The target is ketosteroid isomerase.

Target sequence: MIQMHQDLLAKAYAAFNTRNIDAALAVMHPDIEWANLMQGGHVHGHEAVRDYWTHQWSIINPHVEPKKFQLDETGQIAVDVHLVVRDLDGNVMEDRMVQHIYIIKDDLIQRMDIKES

Starting nanobody, numbered sequentially along the chain: EVQLVESGGGLVQPGGSLRLSCAASGFRIGVFDVIGWVRRAPGKGEELVAYIRPVLDITDYADSVKGRFTISADISKNTAYLQMNSLRVEDTAVYYCAKLGAVNPDRVEHWGQGTLVTVSS

All structures and binding outcomes described here are computed predictions rather than measurements.

## Design 1: Val31Tyr

Val31Tyr is predicted to be strongly deleterious relative to the starting nanobody. Val31, in the binder's CDR1 loop, rests against target Val85, Met93 and Glu94, with a backbone hydrogen bond to Glu94. With tyrosine there, no reliable binding arrangement emerges, perhaps because the ring is too large for the space.

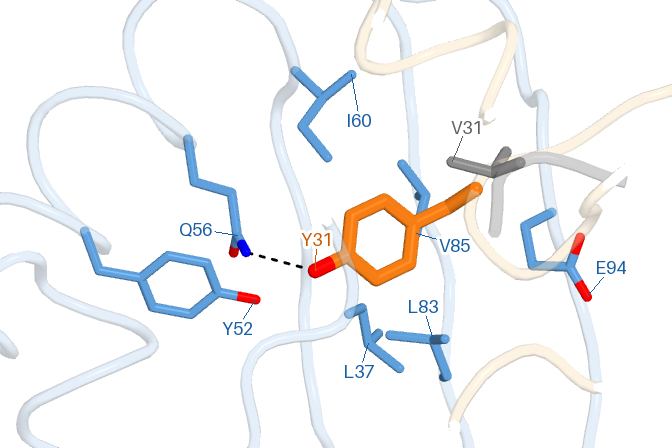
Val31Tyr near target Ile60, Val85 and Glu94, with the old side chain gray, the new one orange and target residues blue. Dashes in these pictures mark polar contacts in a single prediction; the description keeps to bonds found in a majority of the models.

## Design 2: Gly30Pro/Leu56Val/Ala102Asp/Val103Ile

Gly30Pro/Leu56Val/Ala102Asp/Val103Ile scores far below the start, which remains the working design. Beforehand, Leu56 in CDR2 contacts target Met38 and Ile60, and Val103 in CDR3 pairs its backbone with that of target Gly41. Binder Gly30 and Ala102 only graze the surface. The variant cannot be placed confidently, and no single change can be blamed.

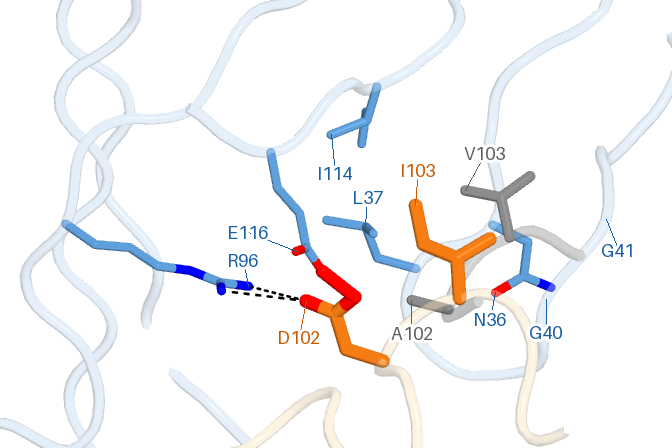
Val103Ile and Ala102Asp with target Leu37, Gly41, Arg96 and Glu116.

## Design 3: Gly30Arg/Val31Ala/Arg53Lys/Leu56Gly

With Gly30Arg/Val31Ala/Arg53Lys/Leu56Gly, the nanobody is expected to be a much weaker binder. Arg53 in CDR2 originally hydrogen-bonds to the backbone of target Leu37 and Met38, which lysine may not reproduce without arginine's broad guanidinium group. Shrinking binder residues 31 and 56 also removes hydrophobic surface. No dependable complex is predicted, so these explanations remain tentative.

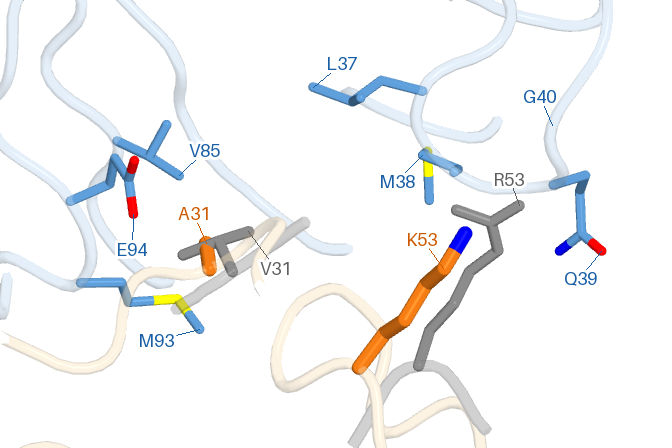
Val31Ala and Arg53Lys with target Leu37, Met38, Val85 and Met93.

## Design 4: Ile58Phe

Ile58Phe is expected to hurt considerably. The CDR2 isoleucine lies against target Met38, whereas the phenylalanine variant has no well-defined placement. Aromatic rings often pair well with methionine, so the difficulty may be size or shape.

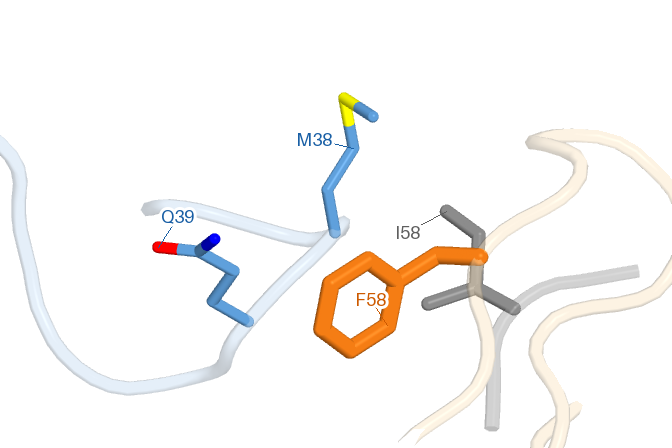
Ile58Phe beside target Met38 and Gln39.

## Design 5: Ile58Val

Ile58Val is predicted to be neutral and is not kept. Shorter by a methyl group, valine loses steady contact with target Met38. That contact apparently contributes little, and the position seems to tolerate trimming better than enlargement.

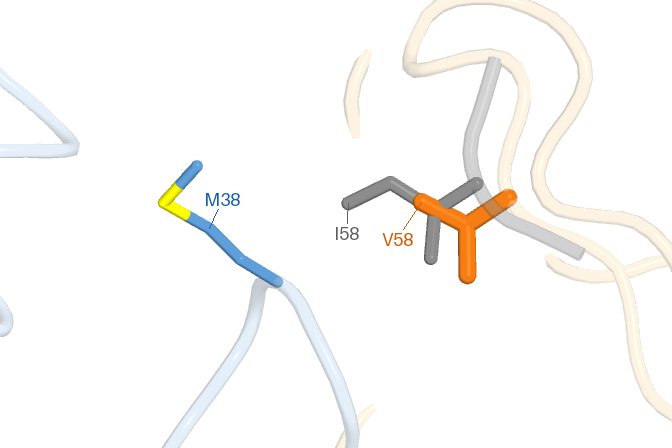
Ile58Val beside target Met38.

## Design 6: Gly30Arg

Gly30Arg scores above the start and becomes the working design. Where the CDR1 glycine only brushes target Glu94, arginine lies along both Glu94 and Arg96, and binder Val31 gains contact with target Ile60. The added packing plausibly outweighs repulsion between the arginines.

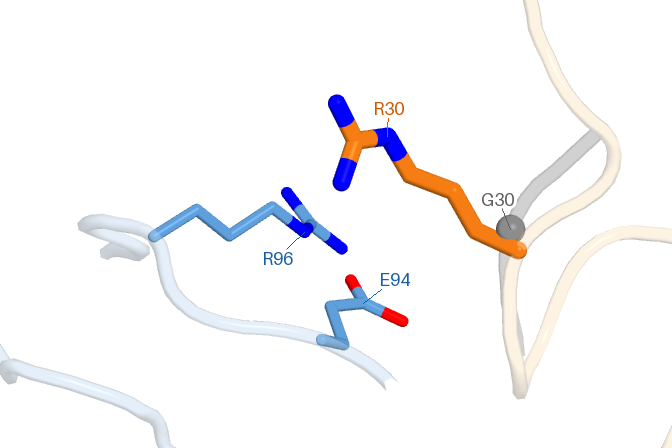
Gly30Arg with target Glu94 and Arg96.

## Design 7: Ala102Lys

Ala102Lys scores about level with the working design and is not adopted. In place of alanine's glancing contacts, the CDR3 lysine meets target Leu37 and makes a backbone hydrogen bond to target Glu116. Its positive charge also approaches target Arg96, which may cancel those gains.

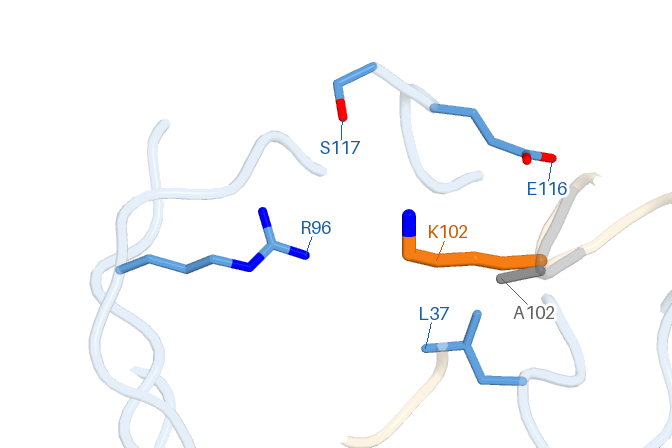
Ala102Lys with target Leu37, Arg96 and Glu116.

## Design 8: Arg30Gly/Val31Ile/Gly101Asp/Ala102Gln

Together, Arg30Gly/Val31Ile/Gly101Asp/Ala102Gln are predicted to be highly deleterious. In CDR1, the Arg30 packing disappears, and Ile31 keeps target Ile60 and Met93 but loses Val85 and the hydrogen bond to Glu94. Binder Ile58 also leaves target Met38.

Target Glu116 gains a hydrogen bond from binder Gln102 and a salt bridge with binder Lys99, but now sits near the binder's negative Asp33. The new Asp101 finds no lasting partner. The losses seem to outweigh the new polar contacts, though the changes cannot be judged separately.

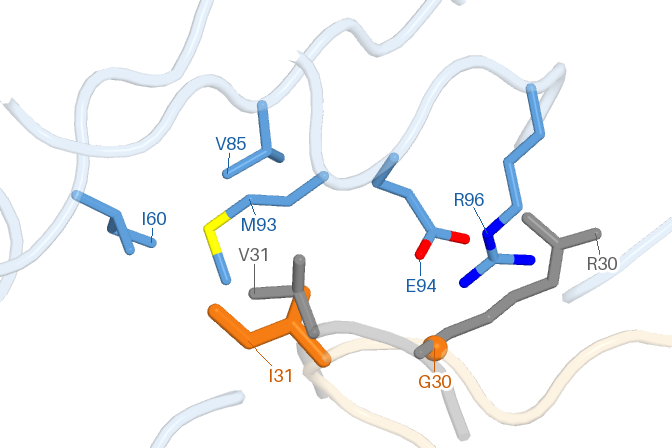
Val31Ile and Arg30Gly with target Ile60, Val85, Met93, Glu94 and Arg96.

## Design 9: Glu109Tyr

Glu109Tyr is predicted to be beneficial and joins Arg30 in the working design. The CDR3 glutamate holds a negative charge near target Glu116. Tyrosine removes that charge and settles against target Glu116 and Ser117, while binder Val103 also reaches Glu116. Both reduced repulsion and new packing probably contribute.

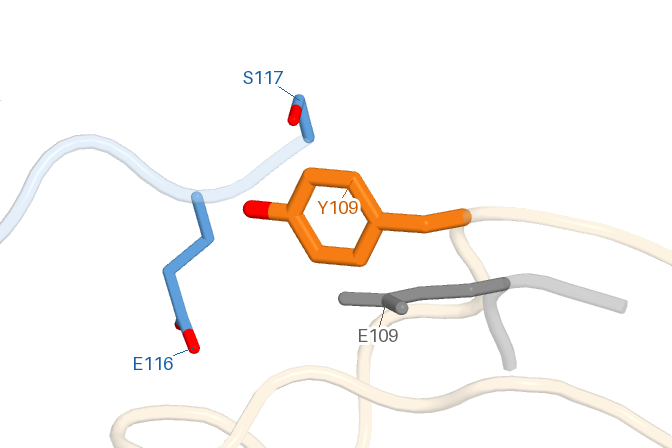
Glu109Tyr with target Glu116 and Ser117.

## Design 10: Arg28Thr/Arg30Gly/Ile58Gly/Ala102Lys

Arg28Thr/Arg30Gly/Ile58Gly/Ala102Lys is expected to help, and all four changes are carried forward. Binder residue 28 makes no persistent contact before or after, residue 30 gives up its packing, and residue 58 loses only a faint touch on target Met38. Lys102 retains the backbone hydrogen bond that alanine now makes to target Glu116, and adds packing against it and target Ile114. Binder Val103 shifts its packing from target Ala35 and Glu116 to Ile114.

It is tempting to credit lysine, but it is neutral in design 7 and is not isolated here. The gain belongs to the combination.

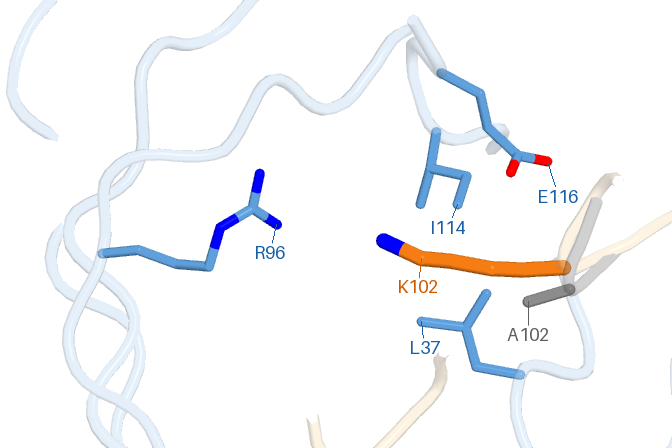
Ala102Lys with target Leu37, Arg96, Ile114 and Glu116.

## Design 11: Val31Tyr

Made in the new working design, Val31Tyr is expected to give a far weaker binder. Valine still nestles against target Val85 and Met93 and bonds through its backbone to Glu94, while tyrosine again leaves the complex uncertain. The repeat supports a size limit at this site.

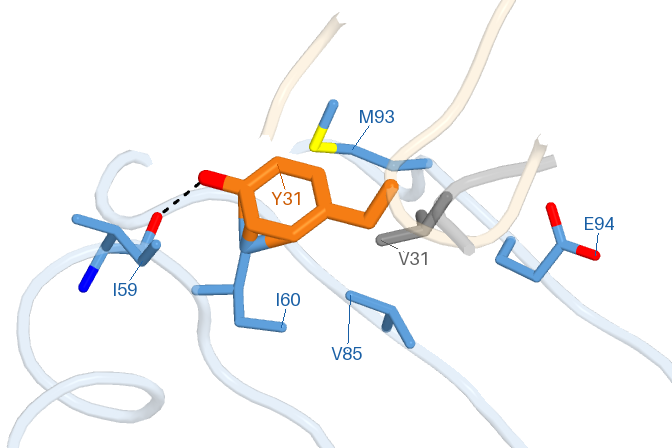
Val31Tyr with target Ile60, Val85, Met93 and Glu94.

## Design 12: Gly30His

Gly30His scores far below the working design. Glycine hardly meets target Glu94, yet the histidine variant has no convincing bound position. Lost contacts do not explain this, nor does bulk alone, since arginine is favorable here in design 6.

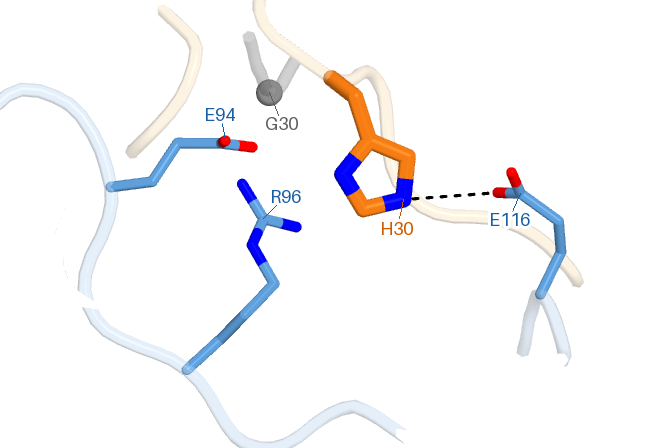
Gly30His with target Glu94, Arg96 and Glu116.

## Design 13: Gly30Asn

Gly30Asn is also predicted to be strongly deleterious. Asparagine could in principle hydrogen-bond to target Glu94, which glycine merely skims, but no trustworthy complex results. In this sequence background, CDR1 may depend on glycine's backbone freedom, although the contacts cannot establish that.

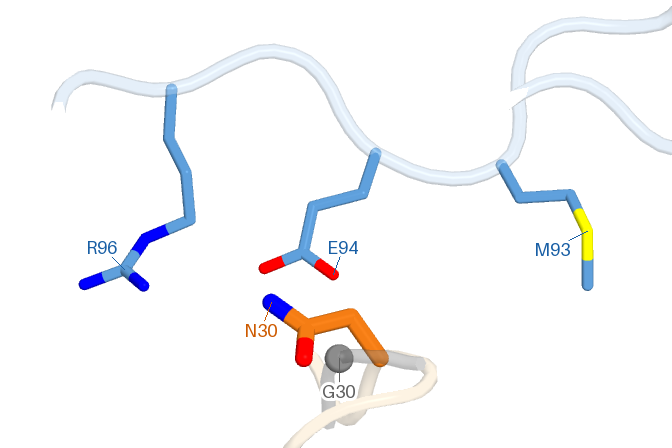
Gly30Asn, overlaid on the working design's pose, with target Met93, Glu94 and Arg96.

## Design 14: Lys102Glu

Reversing a charge with Lys102Glu is expected to hurt greatly. Glutamate forms a salt bridge with target Arg96 and keeps the backbone bond to Glu116, but loses lysine's packing against Ile114 and Glu116.

Elsewhere, binder Val31 and Arg53 lose hydrogen bonds to target Glu94 and Met38, respectively, and binder Phe32 trades target Ile60 for Leu83, Val85 and Glu94. An attractive local charge pair appears to come at the cost of the wider fit.

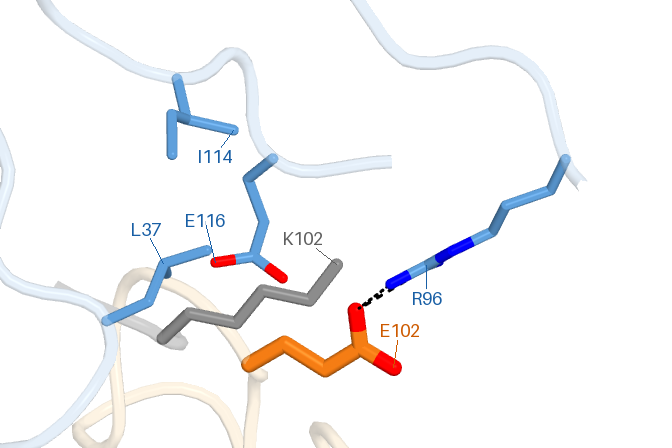
Lys102Glu with target Arg96, Ile114 and Glu116.

## Design 15: Tyr109Glu

The reversion Tyr109Glu scores far below the working design. Packing against target Glu116 and Ser117 disappears, and the like-charge pairing with Glu116 returns. A new contact between binder Lys102 and target Leu37 evidently does not compensate.

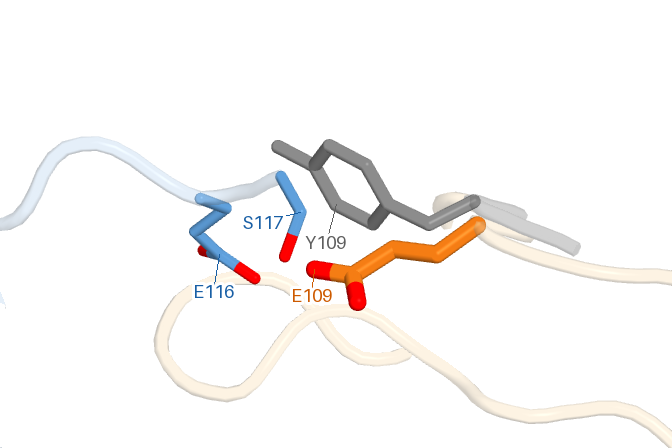
Tyr109Glu with target Glu116 and Ser117.

## Design 16: Val103Tyr

A much weaker binder is expected from Val103Tyr. This CDR3 valine fits against target Gly41 and Ile114, while its backbone hydrogen-bonds to Gly41 and Glu116. The variant cannot be positioned reliably, suggesting that a large ring obstructs this close approach.

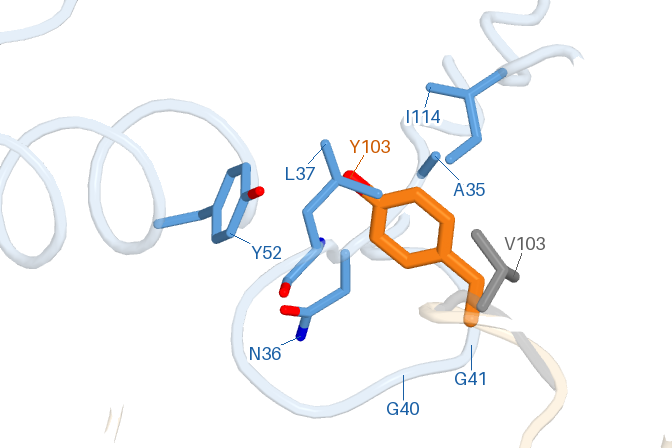
Val103Tyr, overlaid on the working design's pose, with target Ala35, Gly41 and Ile114.

## Design 17: Tyr109Asn

Tyr109Asn is predicted to be deleterious, though less so than Tyr109Glu. Asparagine hydrogen-bonds to target Glu116 but lacks the ring's packing against Glu116 and Ser117. Its intermediate standing suggests that avoiding negative charge and providing a broad contact surface both matter.

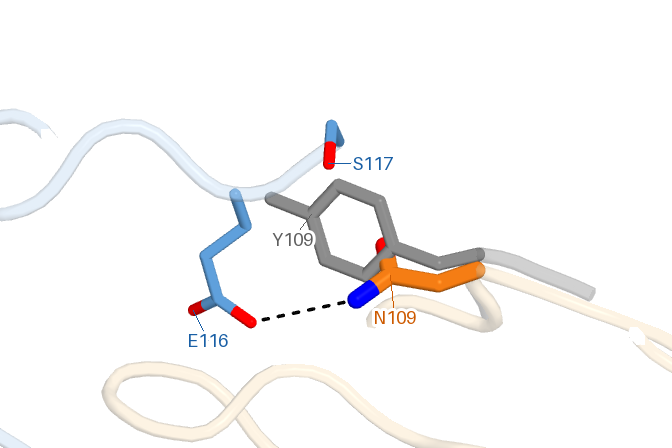
Tyr109Asn with target Glu116 and Ser117.

## Design 18: Phe32Met

Phe32Met is expected to hurt substantially. The CDR1 phenylalanine contacts target Leu37 and Ile60, and with methionine the binding geometry becomes uncertain. Both side chains are hydrophobic, so the ring's shape and rigidity probably matter.

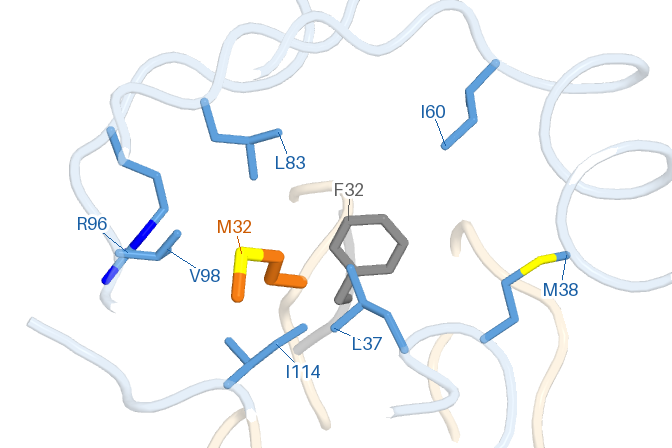
Phe32Met with target Leu37, Met38, Ile60 and Leu83.

## The final design and what the target favors

Design 10 is the best overall. It scores far above the start, has a confidently predicted interface, and carries Arg28Thr/Ile58Gly/Ala102Lys/Glu109Tyr, with position 30 back at glycine.

Final sequence: EVQLVESGGGLVQPGGSLRLSCAASGFTIGVFDVIGWVRRAPGKGEELVAYIRPVLDGTDYADSVKGRFTISADISKNTAYLQMNSLRVEDTAVYYCAKLGKVNPDRVYHWGQGTLVTVSS

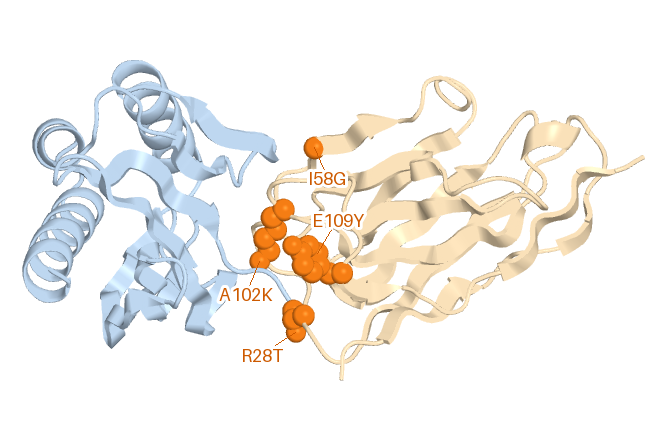
The final complex, with the target pale blue, the binder pale orange and side chains that differ from the start as orange spheres.

In CDR1, the predictions favor a compact Val31 against target Val85 and Met93, with its backbone bonded to Glu94, and an aromatic Phe32 against target Leu37 and Ile60. In CDR2, they retain Arg53, bonded to the backbone of target Met38 and Gln39, and hydrophobic Leu56 against Met38, although neither is changed alone.

In CDR3, they favor a small Val103 that lets the backbone pair with target Gly41, a long Lys102 rather than glutamate along target Ile114 and Glu116, and an uncharged aromatic Tyr109 over target Glu116 and Ser117. Binder His110 adds a hydrogen bond to the backbone of Ser117.

The predictions disfavor large rings at binder positions 31, 58 and 103, glutamate at 102 or 109, and methionine at 32. Position 58 appears not to need a target contact. Position 30 calls for care: arginine is beneficial in the starting sequence, but in the final one glycine is strongly preferred to histidine or asparagine.